User: The target is a VapC family toxin from a type II toxin-antitoxin system of Caldicellulosiruptor.

Target sequence: MRKNNKKILKLIDANVILRFLLNDIAELNQIAKEIIKNNEVLILNEVVAEIVYVLEKVYKVERKNICNTLIKLFNHPNIFVQDLEMLTEAFKFYADKSIDFVDAILVAQNKCKGYTVYTFDKKLEKHLHS

Starting antibody Fv, numbered sequentially along each chain: VH: QVQLVQSGAEVKKPGSSVKVSCKSSGGDSDGPNISWVRQAPGQGLDWMGGILSKLNNAAYAQKFQGRVTISADIFSNTAYMELNSLTSEDTAVYFCARMVEYDGNYLFDVWGQGTTVTVSS VL: QSALTQPPAVSGTPGQRVTISCSGSDSKFGNVDFNWYQQFPGTAPKLLIYSNNKRPSVVPDRFSGSKSGTSASLAISGLQSEDEAEYYCAAGPGFPEETVFGGGTQLTVL

Computed backbone of the complex, before any changes:
């Protein structure tokens, strides 16, 4: 199922999404649920990266579970992302490889969109094609 | 109005395993976060571990690490605690509790009725 | 032994104010909130105080909590016979780090 920009979307930051995912009864978590229930929101790529970072480093969530959780999130009818195909590809590299998520986005942009990526990181170079 | 209902009492032999269920109902939230706390006869409360259910992220107290597995099925709103290699020292009442976060700290606001596990030879 | 120390027992008469102490042995308790749980015999614990001094709406205002450094205190004013129970302090982040419970305090009325 493909999501489209049908009207003006509202932006949402990482903390609101994280509160929604924690699914807690605290006031901020309930506010986060109401925001997503009542609004069509866009999660920017850099916000997705921050969410991944916090889930992995702060909450110690395994990469496979982070990917499954965020794929489910992106299927929510009120949640939109900039490029679902690219992000899905990035999740595959992030889950299966020893590279961080921002690097996985670069690999996905190279593979899905044909962008040339310049880097000094040898781990990243192994996944790139010119 | 969230209620936690646990599975019934168990009598087990040493060396076996027990799996206790904790079903949540009565609220509008799916997949509440759950902690497990046990209480041996005449003893205090002992935190075993917990799970952030939507994230499938479990954490365990050091003393139970390697013997306990905590899981959740968010579609049935049921959390599970499985304790392996039982000894008589594991005879206790096992509680599940909904854990909620306030300013980086978790508290247990709703508790199940408890499940008595008796380990006897 | 718990890293949170409570007296094993306290007693009082109806109408009195009693306090139950909870002393943390580790400096880490200075950076976490304390919660209190009440447990009647044969029943599950019940949340009594959270975030050091906050009270759920169903809990009478004669129950109060405080924190000082690594220690916490539960106060019960206007003591009533139905307050006879076991009381546990608890501290710690609770996830992914553990919650530490105190050893419990049996409150006897009369």
């Amino acid at each position: 199922m493909r999501k489209n920009n049908k009207k003006i979307l509202k932006l949402i930051d990482a903390n609101v999404i994280l509160r929604f995912l924690l699914n807690d009864i605290a006031e901020l978590n309930q506010i986060a649920k109401e925001i997503i229930k009542n609004n069509e929101v866009l999660i920017l790529n850099e916000v997705v990266a921050e969410i991944v970072y916090v889930l992995e480093k702060v909450y110690k969530v395994e990469r496979k579970n982070i990917c499954n959780t965020l794929i489910k999130l992106f299927n929510h009818p009120n949640i939109f992302v900039q490029d679902l195909e690219m992000l899905t590809e990035a999740f595959k590299f992030y889950a299966d490889k020893s590279i961080d998520f921002v690097d996985a986005i670069l690999v996905a942009q190279n593979k899905c969109k044909g962008y040339t990526v310049y880097t000094f990181d040898k781990k990243l170079e192994k996944h790139l094609h010119s | 109005q969230v209620q936690l209902v646990q599975s019934g009492a168990e009598v087990k032999k040493p060396g076996s395993s027990v799996k206790v269920s904790c079903k949540s109902s009565g609220g509008d939230s799916d997949g509440p976060n759950i902690s497990w706390v046990r209480q041996a006869p005449g003893q205090g409360l002992d935190w075993m571990g917990g799970i952030l259910s939507k994230l499938n992220n479990a954490a365990y107290a050091q003393k139970f690490q390697g013997r306990v597995t905590i899981s959740a099925d968010i579609f049935s709103n049921t959390a599970y605690m499985e304790l392996n290699s039982l000894t008589s020292e594991d005879t206790a009442v096992y509680f599940c509790a909904r854990m909620v976060e306030y300013d980086g700290n978790y508290l247990f606001d709703v508790w199940g009725q408890g499940t008595t596990v008796t380990v006897s030879s | 032994q718990s890293a949170l120390t409570q007296p094993p027992a306290v007693s009082g008469t109806p109408g009195q104010r009693v306090t139950i102490s909870c002393s943390g042995s580790d400096s880490k308790f200075g950076n976490v909130d304390f919660n209190w749980y009440q447990q009647f015999p044969g029943t599950a614990p019940k949340l009594l105080i959270y975030s050091n001094n906050k009270r759920p709406s169903v809990v009478p205002d004669r129950f109060s909590g405080s924190k000082s450094g690594t220690s916490a205190s539960l106060a019960i004013s206007g003591l009533q016979s139905e307050d006879e129970a076991e009381y546990y302090c608890a501290a710690g982040p609770g996830f992914p780090e553990e919650t530490v419970f105190g050893g419990g305090t049996q409150l006897t009325v009369l």

Advisor: All structures and outcomes here are computed, not measured by experiment.

User: How does predicted affinity change with heavy N57Q?

Advisor: Predicted affinity rises sharply, and this becomes the running best. In CDR-H2, heavy N57 hydrogen-bonds to the backbone of target Y59 and rests against V61. Glutamine keeps the V61 contact, lies along target E62, and hydrogen-bonds to the E62 backbone and to N65. Its extra methylene probably brings the amide within reach of these partners. Heavy L55 also gains contact with target L22.

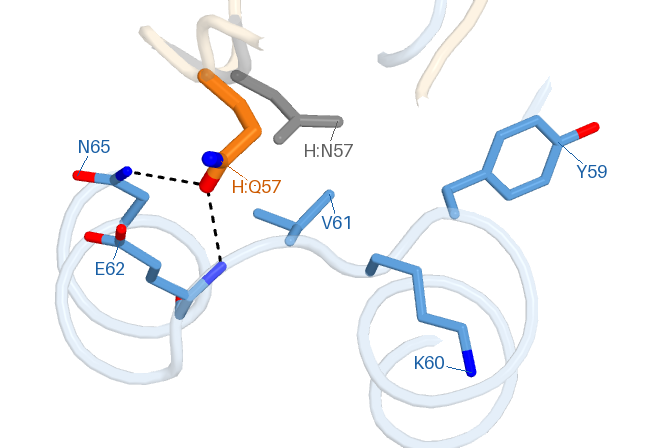
Heavy N57Q near target Y59, V61, E62 and N65, with the old side chain gray, the new one orange and target residues blue. Here and below, any dashes link polar atoms that lie close in one sampled model; the discussion ignores those that don't recur across predictions.

User: Would heavy L55Q make the complex more or less stable?

Advisor: Much less stable, by prediction. Heavy L55, in CDR-H2, nestles against target L22, L55 and T69. The variant has no reliable modelled pose, but a polar amide plausibly suits this largely hydrophobic patch poorly.

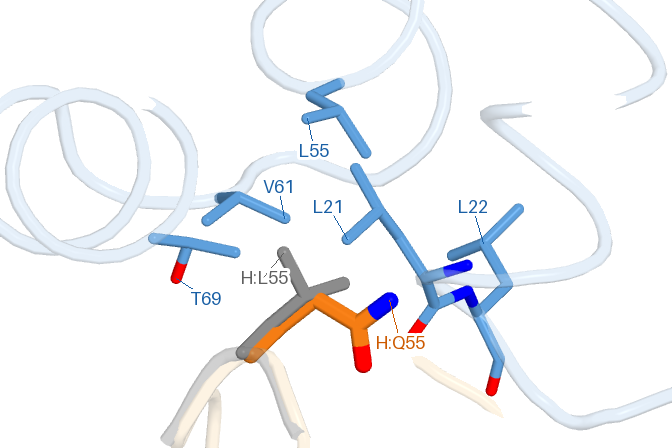
Heavy L55Q, laid onto the earlier design's pose, near target L22, L55 and T69.

User: Does heavy L52R with heavy N56S hurt binding?

Advisor: No, predicted binding is essentially unchanged, and neither CDR-H2 mutation is kept. Arginine leans on target L22, which leucine only grazes. Serine preserves the bond to target N65, made through the binder's backbone. Heavy Q57 trades its hydrogen bonds to target E62 and N65 for the Y59 and K60 backbones, so gains and losses may cancel.

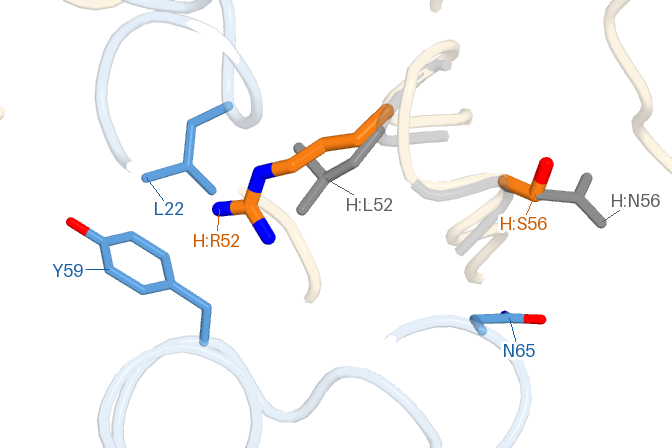
Heavy L52R and N56S near target L22, Y59 and N65.

User: What happens to predicted affinity with heavy L55P and heavy Q57W?

Advisor: It falls steeply, and no dependable pose emerges. Proline constrains the loop and replaces a well-seated leucine, while tryptophan removes the amide beside target E62 and N65. Either could be responsible.

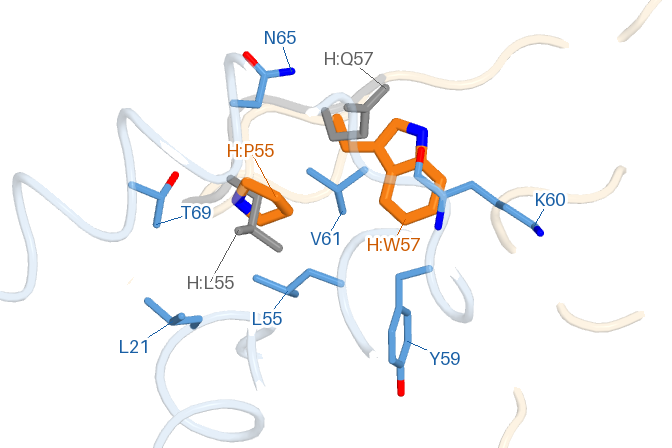
Heavy L55P and Q57W, laid onto the earlier design's pose, near target L55, V61, N65 and T69.

User: With heavy L55Y, is the complex more or less stable?

Advisor: It is predicted to be far less stable. Tyrosine keeps contact with target T69 but leaves target L22 and L55 for V61 and N65. The binder shifts, and heavy N33 loses its hydrogen bonds to the target backbone. The ring seems too bulky for the leucine's niche.

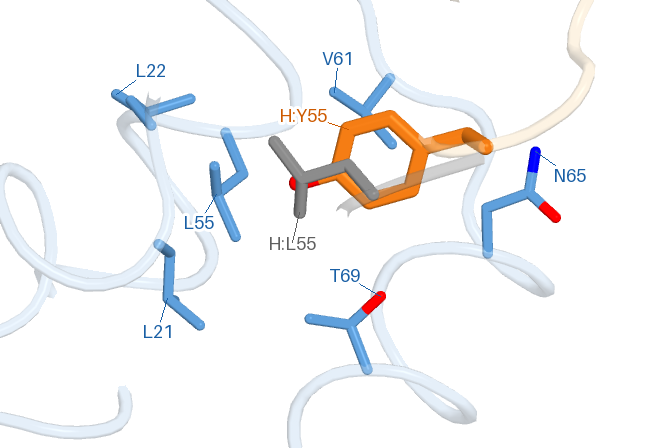
Heavy L55Y near target L22, L55, V61, N65 and T69.

User: Does heavy Q57Y hurt binding?

Advisor: Yes, predicted binding suffers greatly. Tyrosine spreads across target K60, V61, E62 and N65 and bonds to the K60 backbone, but glutamine's hydrogen bonds disappear. So do the links from heavy E101 to target R19 and from heavy Y106 to target D24. Broader local contact apparently does not compensate.

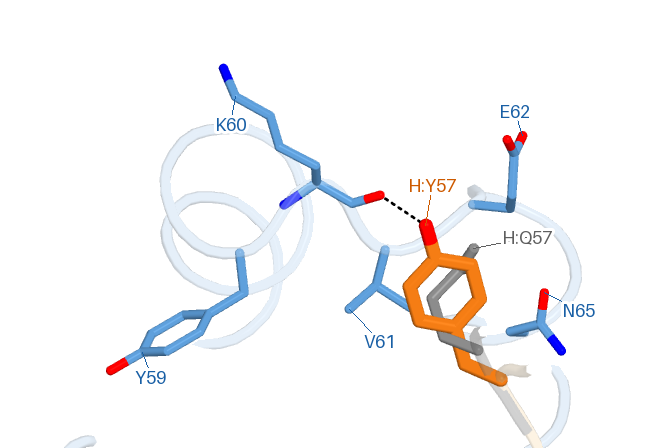
Heavy Q57Y near target K60, V61, E62 and N65.

User: Describe the change in predicted affinity from heavy E101A.

Advisor: Predicted affinity rises, and the mutation joins heavy N57Q in the running best. Heavy E101, in CDR-H3, forms a salt bridge with target R19 but also sits near the negative D24. Alanine gives up the bridge and a contact with target I25, while still touching D24 and bonding to it backbone to backbone. Relief of charge repulsion probably outweighs the losses. Heavy L55 also picks up target L21.

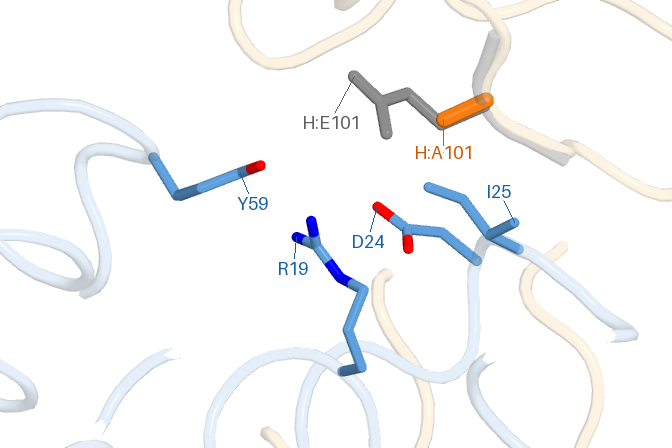
Heavy E101A near target R19, D24 and I25.

User: Would heavy N33D leave the complex more or less stable?

Advisor: Less stable, in the prediction. Heavy N33, in CDR-H1, hydrogen-bonds to the backbone of target L22 and N23, whereas aspartate only brushes that stretch. The likely reason is that an amide can donate hydrogen bonds to backbone carbonyls and a carboxylate cannot. A new salt bridge from heavy R98 to target E27 does not make up the difference.

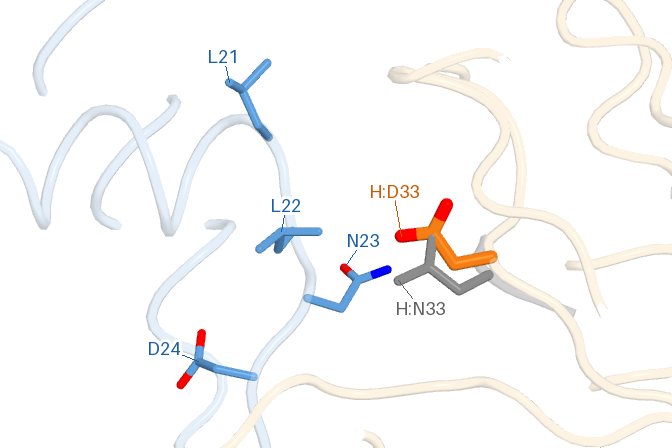
Heavy N33D near target L21, L22, N23 and D24.

User: Does pairing heavy N33D with heavy N56F hurt binding?

Advisor: Yes, predicted binding is far weaker. The pose moves, and aspartate bonds to target N23 without restoring the bonds to the target backbone. Phenylalanine skims target N65, T69 and K72, and its backbone no longer bonds to N65. Since heavy N33D alone costs less, the ring appears to add harm.

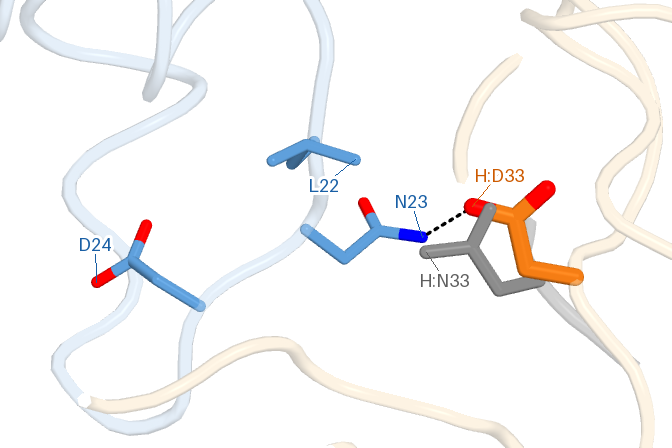
Heavy N33D near target L22, N23 and D24.

User: How does predicted affinity respond to heavy L55F?

Advisor: It drops sharply. Phenylalanine retains target L22, L55 and T69, loses L21, and adds V61 and N65. Meanwhile, heavy G31 and N33 lose their hydrogen bonds to the target's L22–N23 stretch. As with tyrosine, a ring here seems to unseat CDR-H1, so being hydrophobic is not enough.

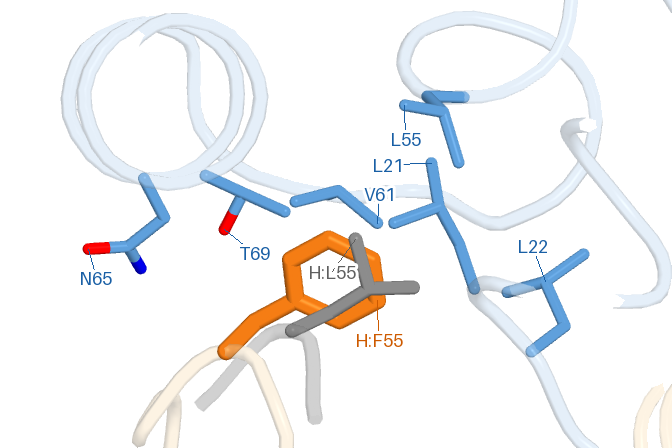
Heavy L55F near target L21, L22, L55 and T69.

User: If heavy P32F and heavy L55F go in together, is the complex more or less stable?

Advisor: Less stable, as modelled. Heavy position 32, in CDR-H1, hardly reaches target N23 with either side chain. Heavy F55 lacks leucine's contacts with target L21 and L22, the binder shifts, and heavy N56 loses its bond to target N65. The contacts do not clearly explain why this round fares less badly than heavy L55F alone.

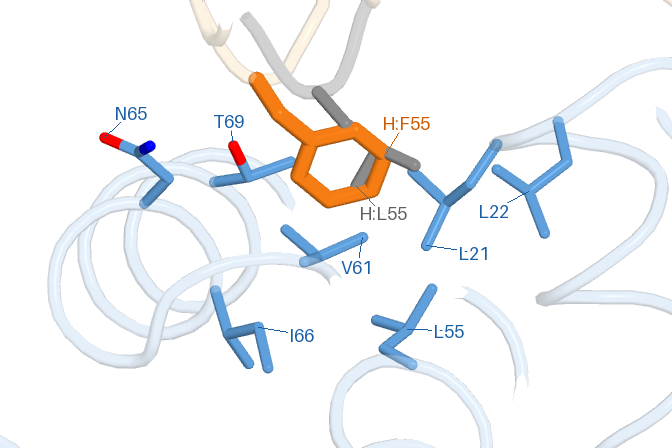
Heavy L55F near target L55, V61, N65, I66 and T69.

User: Does light F29Y hurt binding?

Advisor: No, predicted binding stays about the same, and the mutation is not kept. Neither ring at this CDR-L1 position makes lasting contact with the target, so the added hydroxyl has no evident partner there.

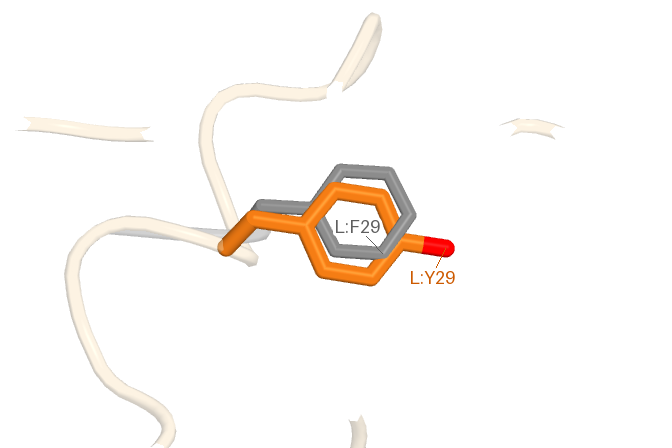
Light F29Y, with no target residue close enough to be drawn.

User: What do heavy P32L and heavy Y106K do to predicted affinity?

Advisor: Predicted affinity falls. Heavy Y106, in CDR-H3, hydrogen-bonds to target D24 and lies against D24 and Y59. Lysine makes no persistent contact, despite the nearby negative charge. Heavy L32, like proline, only grazes target N23. Losing tyrosine is the likelier cause, though this round does not isolate it.

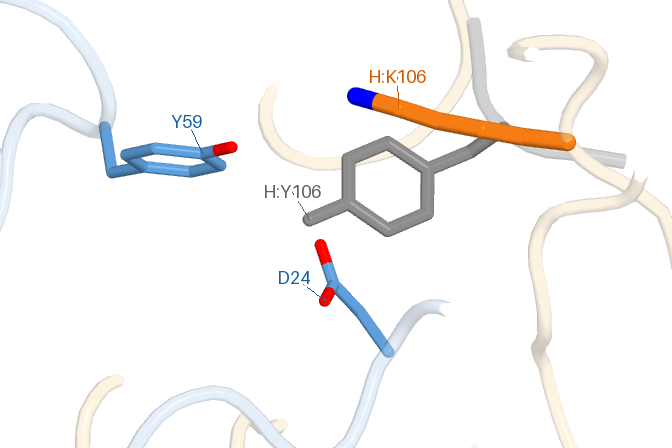
Heavy Y106K near target D24 and Y59.

User: Would the complex be more or less stable with heavy Y102Q?

Advisor: About equally stable, by prediction, so the running best stands. Although its CDR-H3 neighbor heavy A101 touches the target, neither tyrosine nor glutamine does so consistently, which probably explains the tolerance.

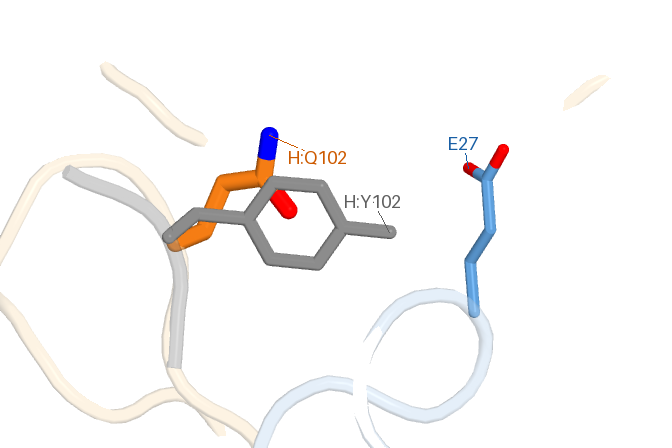
Heavy Y102Q near target E27.

User: Does heavy Q57K hurt binding?

Advisor: Yes, it greatly weakens predicted binding. Lysine forms a salt bridge with target E62 and bonds to the K60 backbone, but lacks glutamine's bonds to the E62 backbone and N65. Light P96 also loses contact with target Y59 and K60. A charge pair seems a poor substitute for the neutral amide's fit.

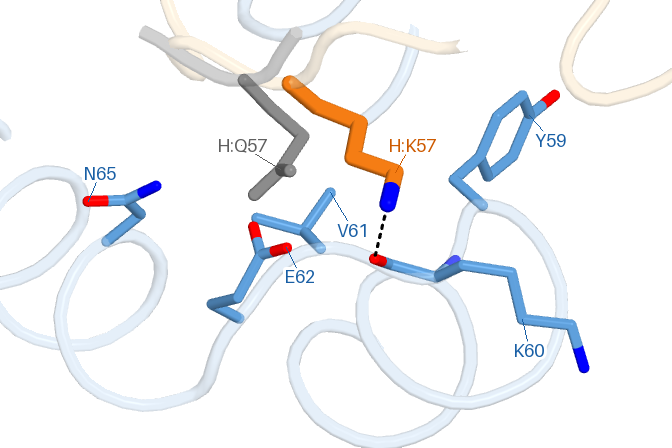
Heavy Q57K near target K60, V61, E62 and N65.

User: Describe the change in predicted affinity from light V32I with light F95W.

Advisor: Predicted affinity rises, and both enter the running best. In CDR-L3, light F95 scarcely meets target Y59. Tryptophan settles against it and hydrogen-bonds to its backbone, presumably through the indole NH, while light P96 loses its own Y59 contact. Light position 32, in CDR-L1, has no stable target contact before or after. Tryptophan is the plausible contributor, but neither mutation is tested alone.

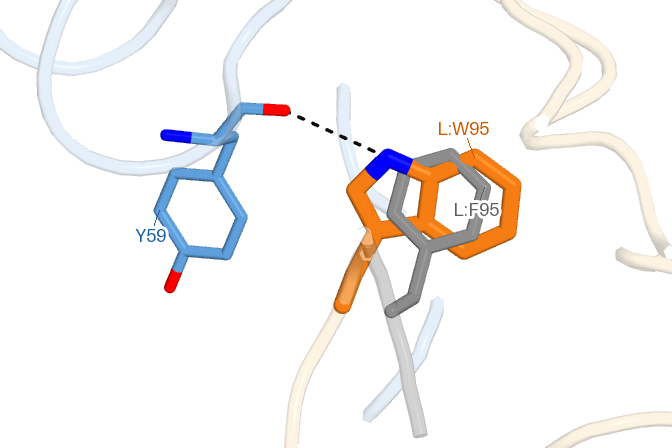
Light F95W near target Y59.

User: Would heavy L52W make the complex more or less stable?

Advisor: Far less stable, according to the prediction. Where leucine only brushes target L22, tryptophan presses against L22, Y59 and V61. However, light W95 loses both its packing and its hydrogen bond with target Y59, suggesting that the two tryptophans compete for that surface.

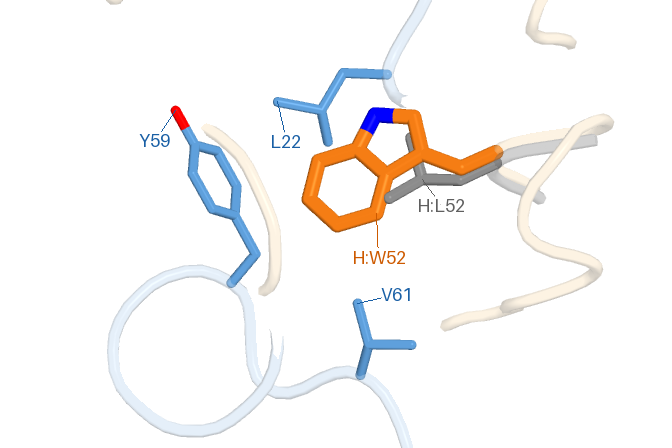
Heavy L52W near target L22, Y59 and V61.

User: Which design is best overall?

Advisor: The one carrying heavy N57Q, heavy E101A, light V32I and light F95W. It is predicted to bind far better than the starting design, and its interface is modelled with confidence.

Its sequence: VH: QVQLVQSGAEVKKPGSSVKVSCKSSGGDSDGPNISWVRQAPGQGLDWMGGILSKLNQAAYAQKFQGRVTISADIFSNTAYMELNSLTSEDTAVYFCARMVAYDGNYLFDVWGQGTTVTVSS VL: QSALTQPPAVSGTPGQRVTISCSGSDSKFGNIDFNWYQQFPGTAPKLLIYSNNKRPSVVPDRFSGSKSGTSASLAISGLQSEDEAEYYCAAGPGWPEETVFGGGTQLTVL

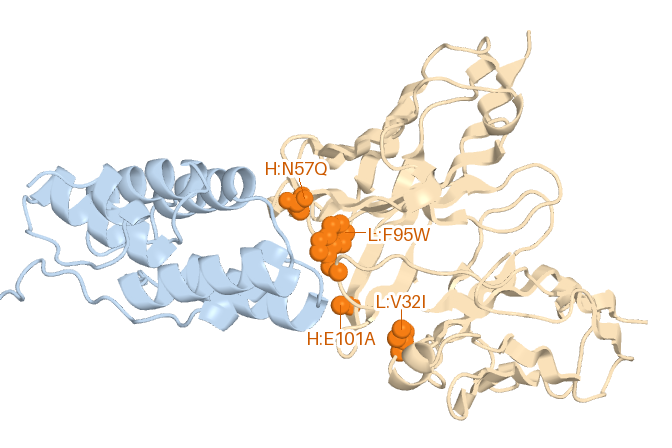
The whole final complex, with the target pale blue, the binder pale orange and the side chains that differ from the start as orange spheres.

User: What does this target want from a binder?

Advisor: The predictions favor a CDR-H2 anchored by leucine at heavy 55, against target L21, L22, L55 and T69, and by glutamine's long neutral amide at heavy 57, beside target V61, E62 and N65. They favor a hydrogen-bond donor, asparagine, at heavy 33 for the backbone of target L22 and N23, and a small uncharged residue at heavy 101 beside target D24. Tyrosine at heavy 106 for target D24 and tryptophan at light 95 for target Y59 also look useful, though that evidence comes from paired mutations.

They disfavor aromatic rings or glutamine at heavy 55, tyrosine or lysine at heavy 57, acids at heavy 33 and 101, tryptophan at heavy 52 alongside light W95, and probably phenylalanine at heavy 56. Light 29 and heavy 102 tolerate the mutations tried. Extra bulk tends to lower predicted affinity when its new contacts come at the expense of hydrogen bonds elsewhere in the interface.